The surface to picture is a broad patch of strands, largely greasy and dotted with positive charge, with helix ends along one side. It belongs to the HTH araC/xylS-type domain-containing protein from Tenacibaculum, whose family is best known for DNA-binding transcription regulators. The binder is a 72-residue miniprotein that lays strands and two helices over that patch. Every structure here was computed, and so was every change in binding; none was measured.

Target sequence: MLFFVKGGGVQLIDFKTIEIKDYACYMVKPRQIHLLKRDKEADGYLIQFDDASISRELKNSLSILQYYSSTSIIFENDEHLTTKIIQFIKIFADLKKSGKAFIRERTSHLLALIIYELELNLIDEYGKNKVVDKNLLKYTKLVDEYFNQYSVKEYASMLHISTRKLTDLVKEAYGVTPLKFVHNALILEIQRELMFNSLNIKEICYKFNFDSLSNFSLFVKKMSGYSPSELQKSLLK

Starting binder: MRRRRRGFVLLSFEELDEAAAAGDDEDGWWFKDEDGEIVIVSDDDDDDDDEEIEELRKLFKKLKKLFNRLVK

Co-folded model of the target and the binder:
């Protein structure tokens, strides 16, 4: 998470640029591409953590934040919320200087306070706990791990809900069908694989279980406007 | 180029700038590597021929090209 007291400059998150605002918070997911051009006048804090350092309950709150942060923006131009969170950050900075007794536990609880304040702000902004359909959150996590390995019918079965219920949840939240949601997640992951270049085009095709290179190329062209090799060149241009 | 280990990390931008303050900073840059680790661009060619540093340099170059294209 990136907190800005003073914004300035631009950041790349995946394949989009985002202007950096004052009194703002941005969340970058583990698999998202991130490049930030540091503006000298910008001021703030970086909070980095992994899943192993957080509780299951806190993971649920993070899933809610990620659900509402469609462009990795948690909030912008909110001096009141920024000031409150900076008070927690400053307490952690003082604890780090004062000694190491229970430092992991104390920092974990301070992180939890920050995450819950962010969740409370989203609840106030977007309504209430009814937005927390756990089947929708589970669906998004499953798709981010398995992509097109399962059909929409299989995903609905894994969640113990009907395909109609899953469709209603996804359309209400994202304005697309469950299949389109899978395809949007898949093309984004393919673009990340091409950018990192740790797998070649054939290996990516097999990773995502396409029937042939022709079917893979048709999918990539439909979703991006480029063949896989053209898309990779466009990313490296 | 400075890579941060995983775990819970809280840093001010001043502390991050100290890690990056090795001379050339017309372009202060931070990026994530493939493992999700934060990399701070500190200097041009200050390090040895470490394979990990070279791969990070290649990734940064690709990311910067994409950034420059999209900003235009």
């Amino acid at each position: 998470m990136l907190f800005f007291v003073k914004g300035g400059g631009v950041q790349l998150i995946d394949f989009k640029t985002i202007e950096i605002k004052d009194y703002a918070c941005y969340m970058v997911k583990p698999r998202q591409i991130h490049l930030l051009k540091r503006d000298k006048e910008a001021d703030g804090y970086l909070i980095q953590f992994d899943d192993a350092s957080i509780s299951r309950e806190l993971k649920n709150s993070l899933s809610i934040l990620q659900y509402y942060s469609s462009t990795s923006i948690i909030f912008e131009n909110d001096e009141h919320l920024t000031t409150k969170i900076i008070q927690f950050i400053k307490i952690f900075a003082d604890l780090k200087k004062s000694g190491k007794a229970f430092i992991r536990e104390r920092t974990s609880h301070l992180l939890a306070l920050i995450i819950y304040e962010l969740e409370l702000n989203l609840i106030d902004e977007y309504g209430k706990n009814k937005v927390v359909d756990k089947n929708l959150l589970k669906y998004t996590k499953l798709v981010d791990e398995y992509f097109n390995q399962y059909s929409v019918k299989e995903y609905a079965s894994m969640l113990h809900i009907s395909t109609r219920k899953l469709t209603d949840l996804v359309k209400e939240a994202y304005g697309v069908t469950p299949l389109k949601f899978v395809h949007n997640a898949l093309i984004l992951e393919i673009q990340r694989e091409l950018m990192f270049n740790s797998l070649n085009i054939k290996e990516i095709c097999y990773k995502f279980n396409f029937d042939s290179l022709s079917n893979f190329s048709l999918f990539v062209k439909k979703m991006s406007g480029y063949s896989p090799s053209e898309l990779q060149k466009s990313l490296l241009k | 180029m400075r890579r941060r280990r995983r775990g819970f990390v809280l840093l001010s931008f001043e502390e991050l700038d100290e890690a990056a303050a090795a001379g050339d900073d017309e372009d202060g840059w931070w990026f994530k590597d493939e493992d999700g680790e934060i990399v701070i661009v500190s200097d041009d060619d200050d390090d040895d021929d470490d394979e990990e540093i070279e791969e990070l340099r290649k990734l940064f170059k690709k990311l910067k090209k994409l950034f420059n294209r999209l900003v235009k």

In the starting model, the binder's first strand (Val9 to Ser12) ran beside target residues Tyr45 to Gln48, and its second (Gly28 to Lys32) beside His34 to Arg38. Helix 1 brought Phe13 and Leu16 to the target's strands. Helix 2 laid Phe60, Leu63, Leu66, Phe67 and Leu70 over greasy target side chains, with Lys62, Lys65 and Arg69 near the target's helix ends. This was the first current lead.

## Leu16Tyr, helix 1

The first edit was Leu16Tyr. One would expect this mutant to bind the target far more weakly than the current lead, which stayed unchanged. Leu16 had rested against the target's Leu46. With tyrosine, the model could no longer place the binder with confidence, so there were no new contacts to read. Tyrosine's extra bulk and polar hydroxyl probably suited this spot poorly.

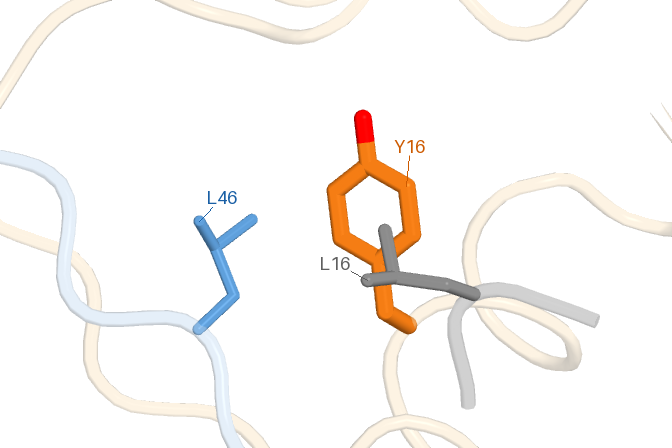
Leu16Tyr near target residue Leu46, with the old side chain in gray, the new one in orange and the target's residue in blue. Each close-up shows one of several predicted models, with close polar atoms joined by dashes; a bond that most other predictions lack is treated as absent in the text.

## Lys65Ile + Arg69Asn, helix 2

The next mutant paired Lys65Ile with Arg69Asn. With both in place, predicted binding fell, and the lead was kept. Residue 65 moved its packing from the target's Lys237 to Leu236. Arg69 had used its side chain to hydrogen-bond to the backbone of Ser234; Asn69 only brushed Ser234 and Lys237. Asparagine is shorter, which may explain the lost bond, but the pair doesn't show which edit cost more.

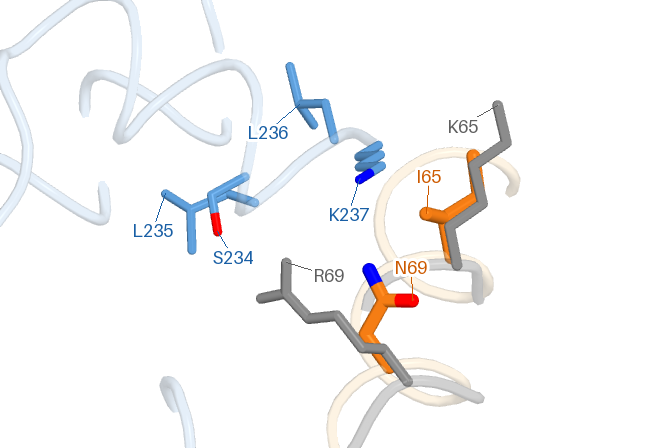
Lys65Ile and Arg69Asn beside target residues Ser234, Leu235, Leu236 and Lys237.

## Phe60Leu + Arg69Gln, helix 2

Here Phe60Leu came with Arg69Gln. In this model, the two edits appeared to leave the binder worse at binding the target, so neither was carried forward. Gln69 kept the side-chain hydrogen bond to Ser234's backbone. Leu60, however, made only slight contact with the target's Leu35, where Phe60 had packed. The smaller side chain may have given up useful greasy contact, though the edits were not separated.

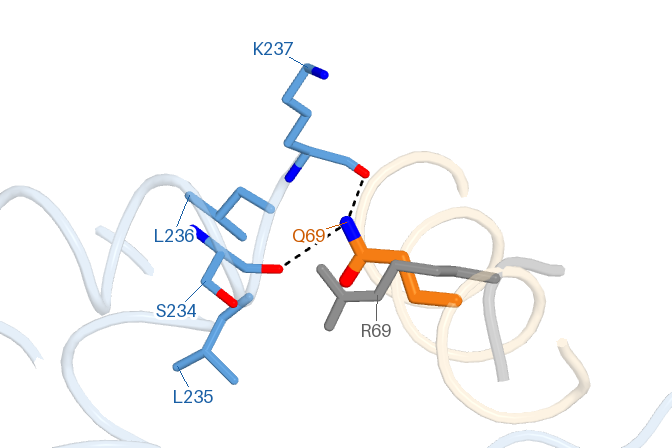
Arg69Gln beside target residues Ser234, Leu235, Leu236 and Lys237.

## Phe67Met + Leu70Gln, helix 2

Two neighbors on the same helix changed together: Phe67Met and Leu70Gln. Their consequence for complex formation was a predicted loss, and the lead stood. Met67 still packed against the target's Val10, Gln11 and Leu35, and added Leu12. Gln70 exchanged Leu70's packing on Phe15 and Thr17 for hydrogen bonds to those two residues. Putting a polar group where a greasy one had packed may have been the cost, but this mutant alone couldn't settle it.

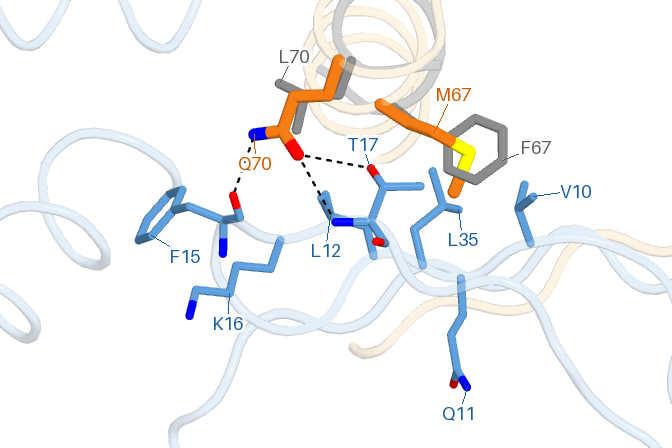
Phe67Met and Leu70Gln among target residues Val10, Gln11, Leu12, Phe15, Lys16, Thr17 and Leu35.

## Phe13Arg, helix 1

Phe13Arg was tested alone. One would expect it to bind the target more weakly than the current lead, which remained in place. Phe13 had packed against Leu2, Phe4, Arg38, Asp43, Gly44 and Tyr45 of the target, and its backbone had paired with Gly44's. Arg13 kept only Asp43, now through a salt bridge. One charge pairing probably didn't repay the loss of so broad an aromatic contact.

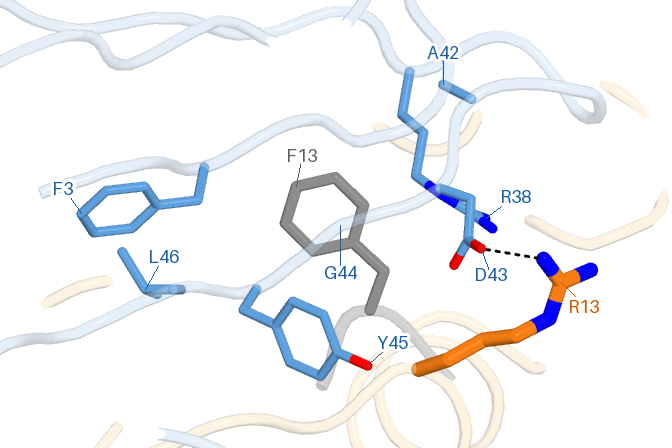
Phe13Arg among target residues Phe3, Arg38, Ala42, Asp43, Gly44, Tyr45 and Leu46.

## Lys65Arg, helix 2

With Lys65Arg in place, predicted binding stayed about level. The edit was not carried forward. Lys65 had packed on the target's Lys237, while Arg65 lightly touched Leu236. Both side chains are long and positively charged, which fits the small effect.

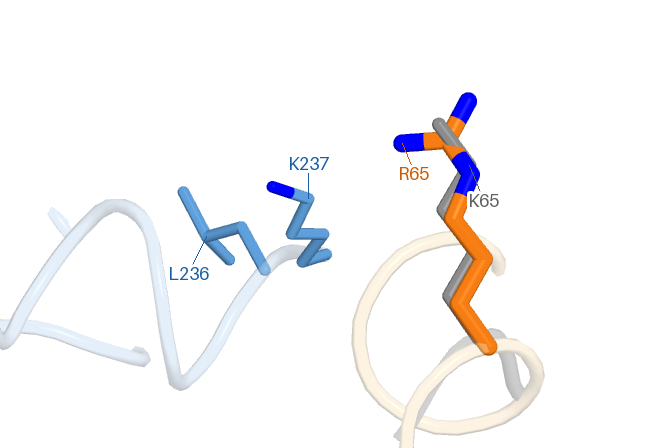
Lys65Arg beside target residues Leu236 and Lys237.

## Glu37Asn + Lys62Arg, strand 3 and helix 2

This mutant joined Glu37Asn to Lys62Arg. In this model, the edits appeared to leave the binder better at binding the target, and both entered the current lead. Glu37 had barely met the target's Gln48, and Asn37 held no steady contact. Lys62's side chain had hydrogen-bonded to Met195's backbone; Arg62 reached the backbones of both Met195 and Phe196 and still packed on Leu236. Arginine's extra hydrogen-bonding capacity may have helped, but the gain belongs to the pair.

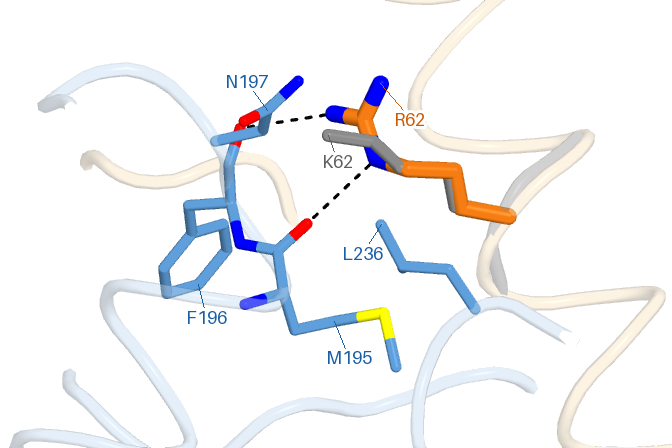
Lys62Arg beside target residues Met195, Phe196, Asn197 and Leu236.

## Phe67Met, helix 2

Phe67Met returned, this time alone and on the new lead. Its predicted consequence for complex formation was about no difference, so Phe67 stayed. Met67 lost contact with the target's Lys37 but gained Leu12, keeping Val10, Gln11 and Leu35. Methionine is also large and greasy, which probably made the swap tolerable. This cast more suspicion on Leu70Gln in the earlier pair, although the background had changed.

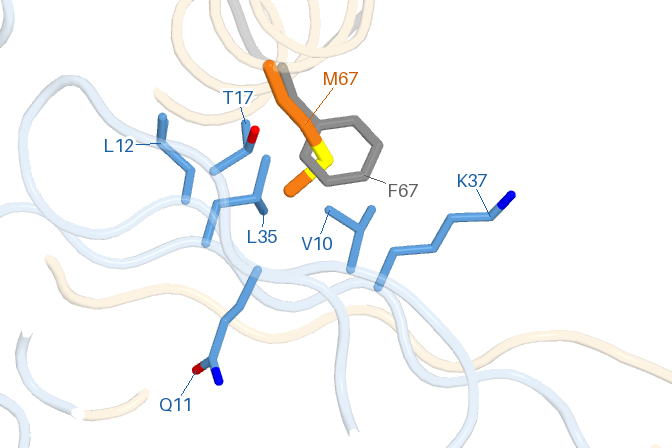
Phe67Met among target residues Val10, Gln11, Leu12, Thr17, Leu35 and Lys37.

## Trp29Tyr, strand 2

Next came Trp29Tyr. One would expect this mutant to bind the target far more weakly than the current lead, which was retained. Trp29 had packed on the target's Leu35 and Lys37. With tyrosine, the model again lost any confident placement. Tyrosine is aromatic too, but smaller, so the tryptophan's size may have mattered here.

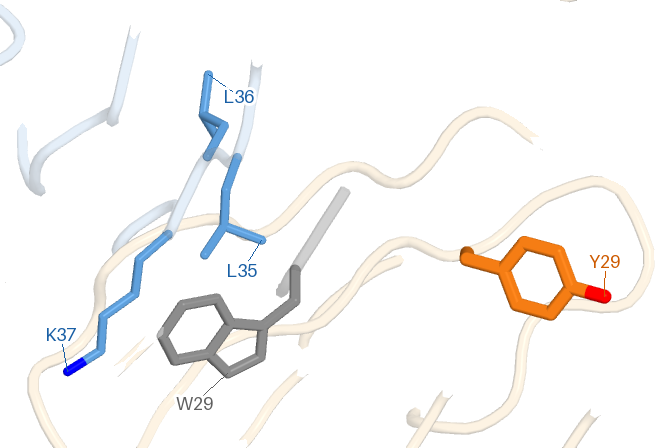
Trp29Tyr laid onto the earlier design's pose, near target residues Leu35, Leu36 and Lys37.

## Trp30Thr, strand 2

One residue along, the edit was Trp30Thr. With it in place, predicted binding rose, and Thr30 joined the current lead. Trp30 had packed on the target's Leu36 and Arg38. Thr30 gave up that packing but kept the backbone pairing with Leu36. Nearby, Phe13 gained Ala42, and Leu16 shifted from Leu46 to Arg38. These contacts don't clearly explain the gain; they do show that the bulky ring was dispensable in the model.

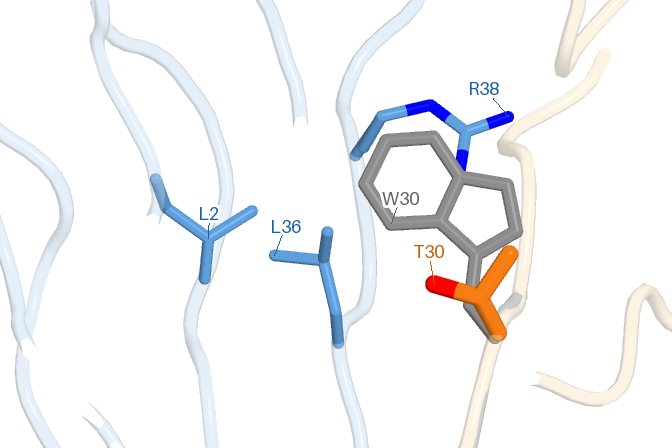
Trp30Thr beside target residues Leu2, Leu36 and Arg38.

## Leu11Val + Leu59Met + Arg62Ile + Lys65Leu, strand 1 and helix 2

Four edits arrived together: Leu11Val, Leu59Met, Arg62Ile and Lys65Leu. In this model, they appeared to leave the binder worse at binding the target, and none was kept. Val11 preserved the backbone pairing with Leu46, Met59 still packed on Phe196, and residue 65 still barely met Leu236. Ile62 packed on Met195 and Leu236 but lost both hydrogen bonds to the target's backbone. A greasy side chain cannot replace those bonds, a plausible part of the loss.

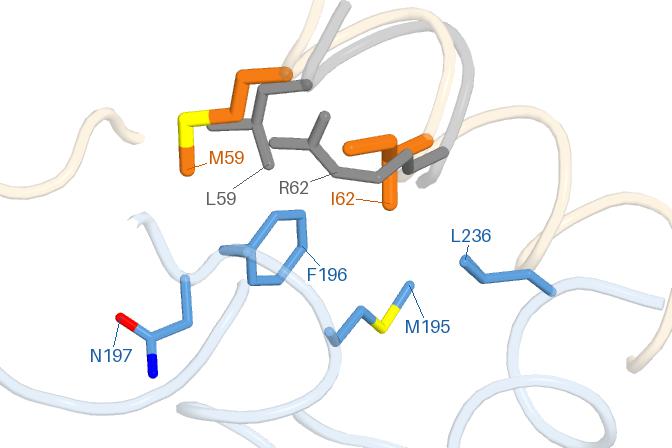
Leu59Met and Arg62Ile beside target residues Met195, Phe196, Asn197 and Leu236.

## Gly28Ser + Phe31Trp + Ile38Phe + Arg62Asn, strands 2 and 3 and helix 2

Another four followed: Gly28Ser, Phe31Trp, Ile38Phe and Arg62Asn. Their combined consequence for complex formation was a predicted loss, leaving the lead as it was. Trp31 still packed on the target's Leu35, and Phe38 added His34 to its contacts. But Ser28 lost the backbone pairing with Arg38, and Asn62 lost the hydrogen bonds to the backbones of Met195 and Phe196. Those losses may have outweighed the extra packing; the edits' shares remain unknown.

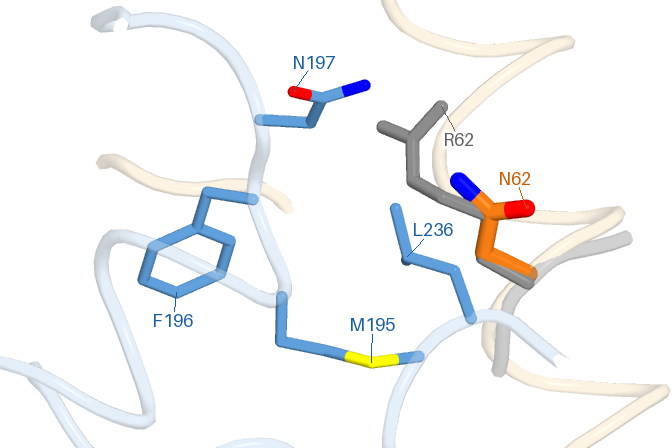
Arg62Asn beside target residues Met195, Phe196, Asn197 and Leu236.

## Leu16His + Lys32Arg, helix 1 and strand 2

The next mutant combined Leu16His with Lys32Arg. One would expect it to bind the target far more weakly than the current lead, so neither edit advanced. His16 replaced packing on the target's Arg38 with a hydrogen bond. Arg32 kept the backbone pairing with His34, but its side chain now bonded to Val28's backbone instead of those of Lys29, Pro30 and Gln32. As with tyrosine earlier, a polar ring at 16 may have been unwelcome, but Lys32Arg could also have contributed.

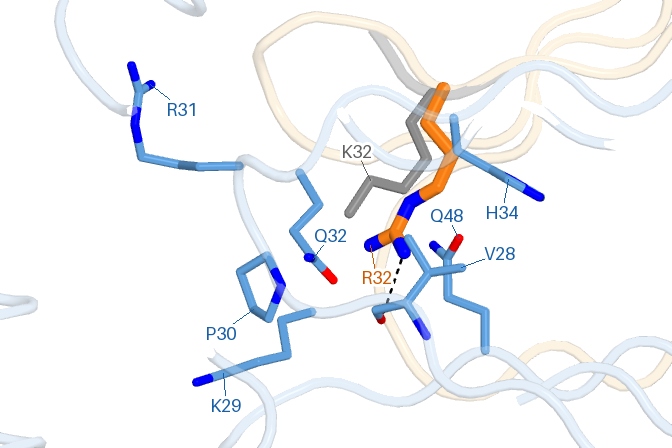
Lys32Arg among target residues Val28, Lys29, Pro30, Arg31, Gln32, His34 and Gln48.

## Asp24Glu + Asp27Asn + Gly28Val + Phe67Tyr, loop, strand 2 and helix 2

This mutant carried Asp24Glu, Asp27Asn, Gly28Val and Phe67Tyr. With all four in place, predicted binding rose, and all four joined the current lead. Glu24's backbone bonded to Lys40. Asn27 lost a salt bridge with Lys37, but also the nearby like charge of the target's Asp39. Val28 kept its backbone pairing and packed on Arg38. Tyr67 still packed on Val10 and Leu35, while its side chain bonded to Val10's backbone. Tyrosine's added polar group allowed that bond, perhaps helpfully, but the gain was shared.

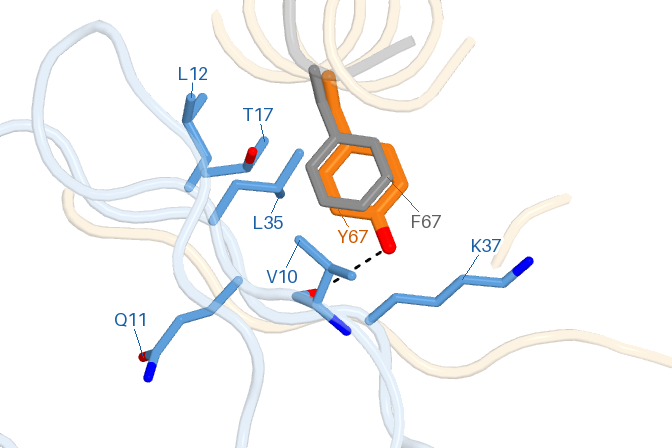
Phe67Tyr among target residues Val10, Gln11, Leu12, Thr17, Leu35 and Lys37.

## Val28Gly, strand 2

Finally, Val28Gly reversed one of those four edits. In this model, it appeared to leave the binder worse at binding the target, so Val28 stayed. Gly28 retained the backbone pairing with the target's Arg38 but lost the packing against it. Glycine has no side chain to offer, the likeliest reason. Here, at last, one member of the group was isolated: Val28 was predicted to help.

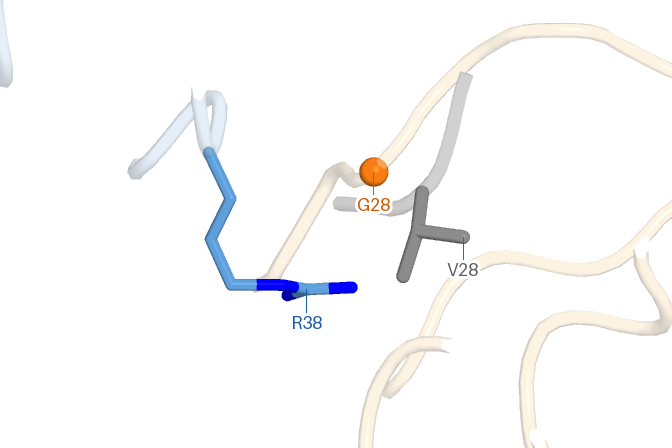
Val28Gly beside target residue Arg38.

## The design that came through

The overall best was the lead carrying Glu37Asn, Lys62Arg, Trp30Thr, Asp24Glu, Asp27Asn, Gly28Val and Phe67Tyr. Its predicted binding was far better than the starting design's, with a confidently modelled interface.

Final binder: MRRRRRGFVLLSFEELDEAAAAGEDENVWTFKDEDGNIVIVSDDDDDDDDEEIEELRKLFKRLKKLYNRLVK

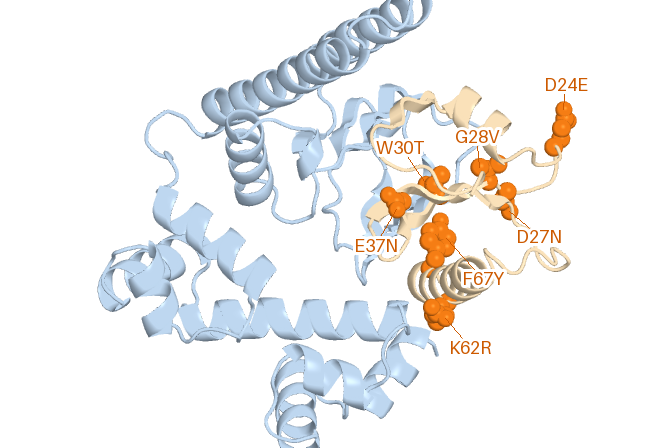
The whole final complex, with the target in pale blue, the binder in pale orange and the side chains that differ from the start as orange spheres.

## What this target wants

The predictions favor large aromatic side chains at binder positions 13 and 29: Phe13 spreads over the target around Asp43 to Tyr45, and Trp29 covers Leu35 and Lys37. Leucine looks best at 16, where both polar rings accompanied large losses, though histidine was never tested alone. On strand 2, backbone pairing with the target matters alongside side-chain choice: Val28 beat glycine directly, and Thr30 beat tryptophan.

On helix 2, Arg62 looks valuable for reaching the backbones of Met195 and Phe196; isoleucine and asparagine lost those bonds, though always in mixed company. Position 67 accepts phenylalanine or methionine, and tyrosine came with a gain. Greasy side chains seem safer at 60 and 70, and arginine at 69, but those lessons rest on paired edits. Position 65 tolerates either lysine or arginine.

What to avoid, then, is trading broad greasy contact for a single polar one, or giving up a bond to the target's backbone without a replacement. Even so, a longer contact list did not always mean better predicted binding: Trp30Thr is the reminder.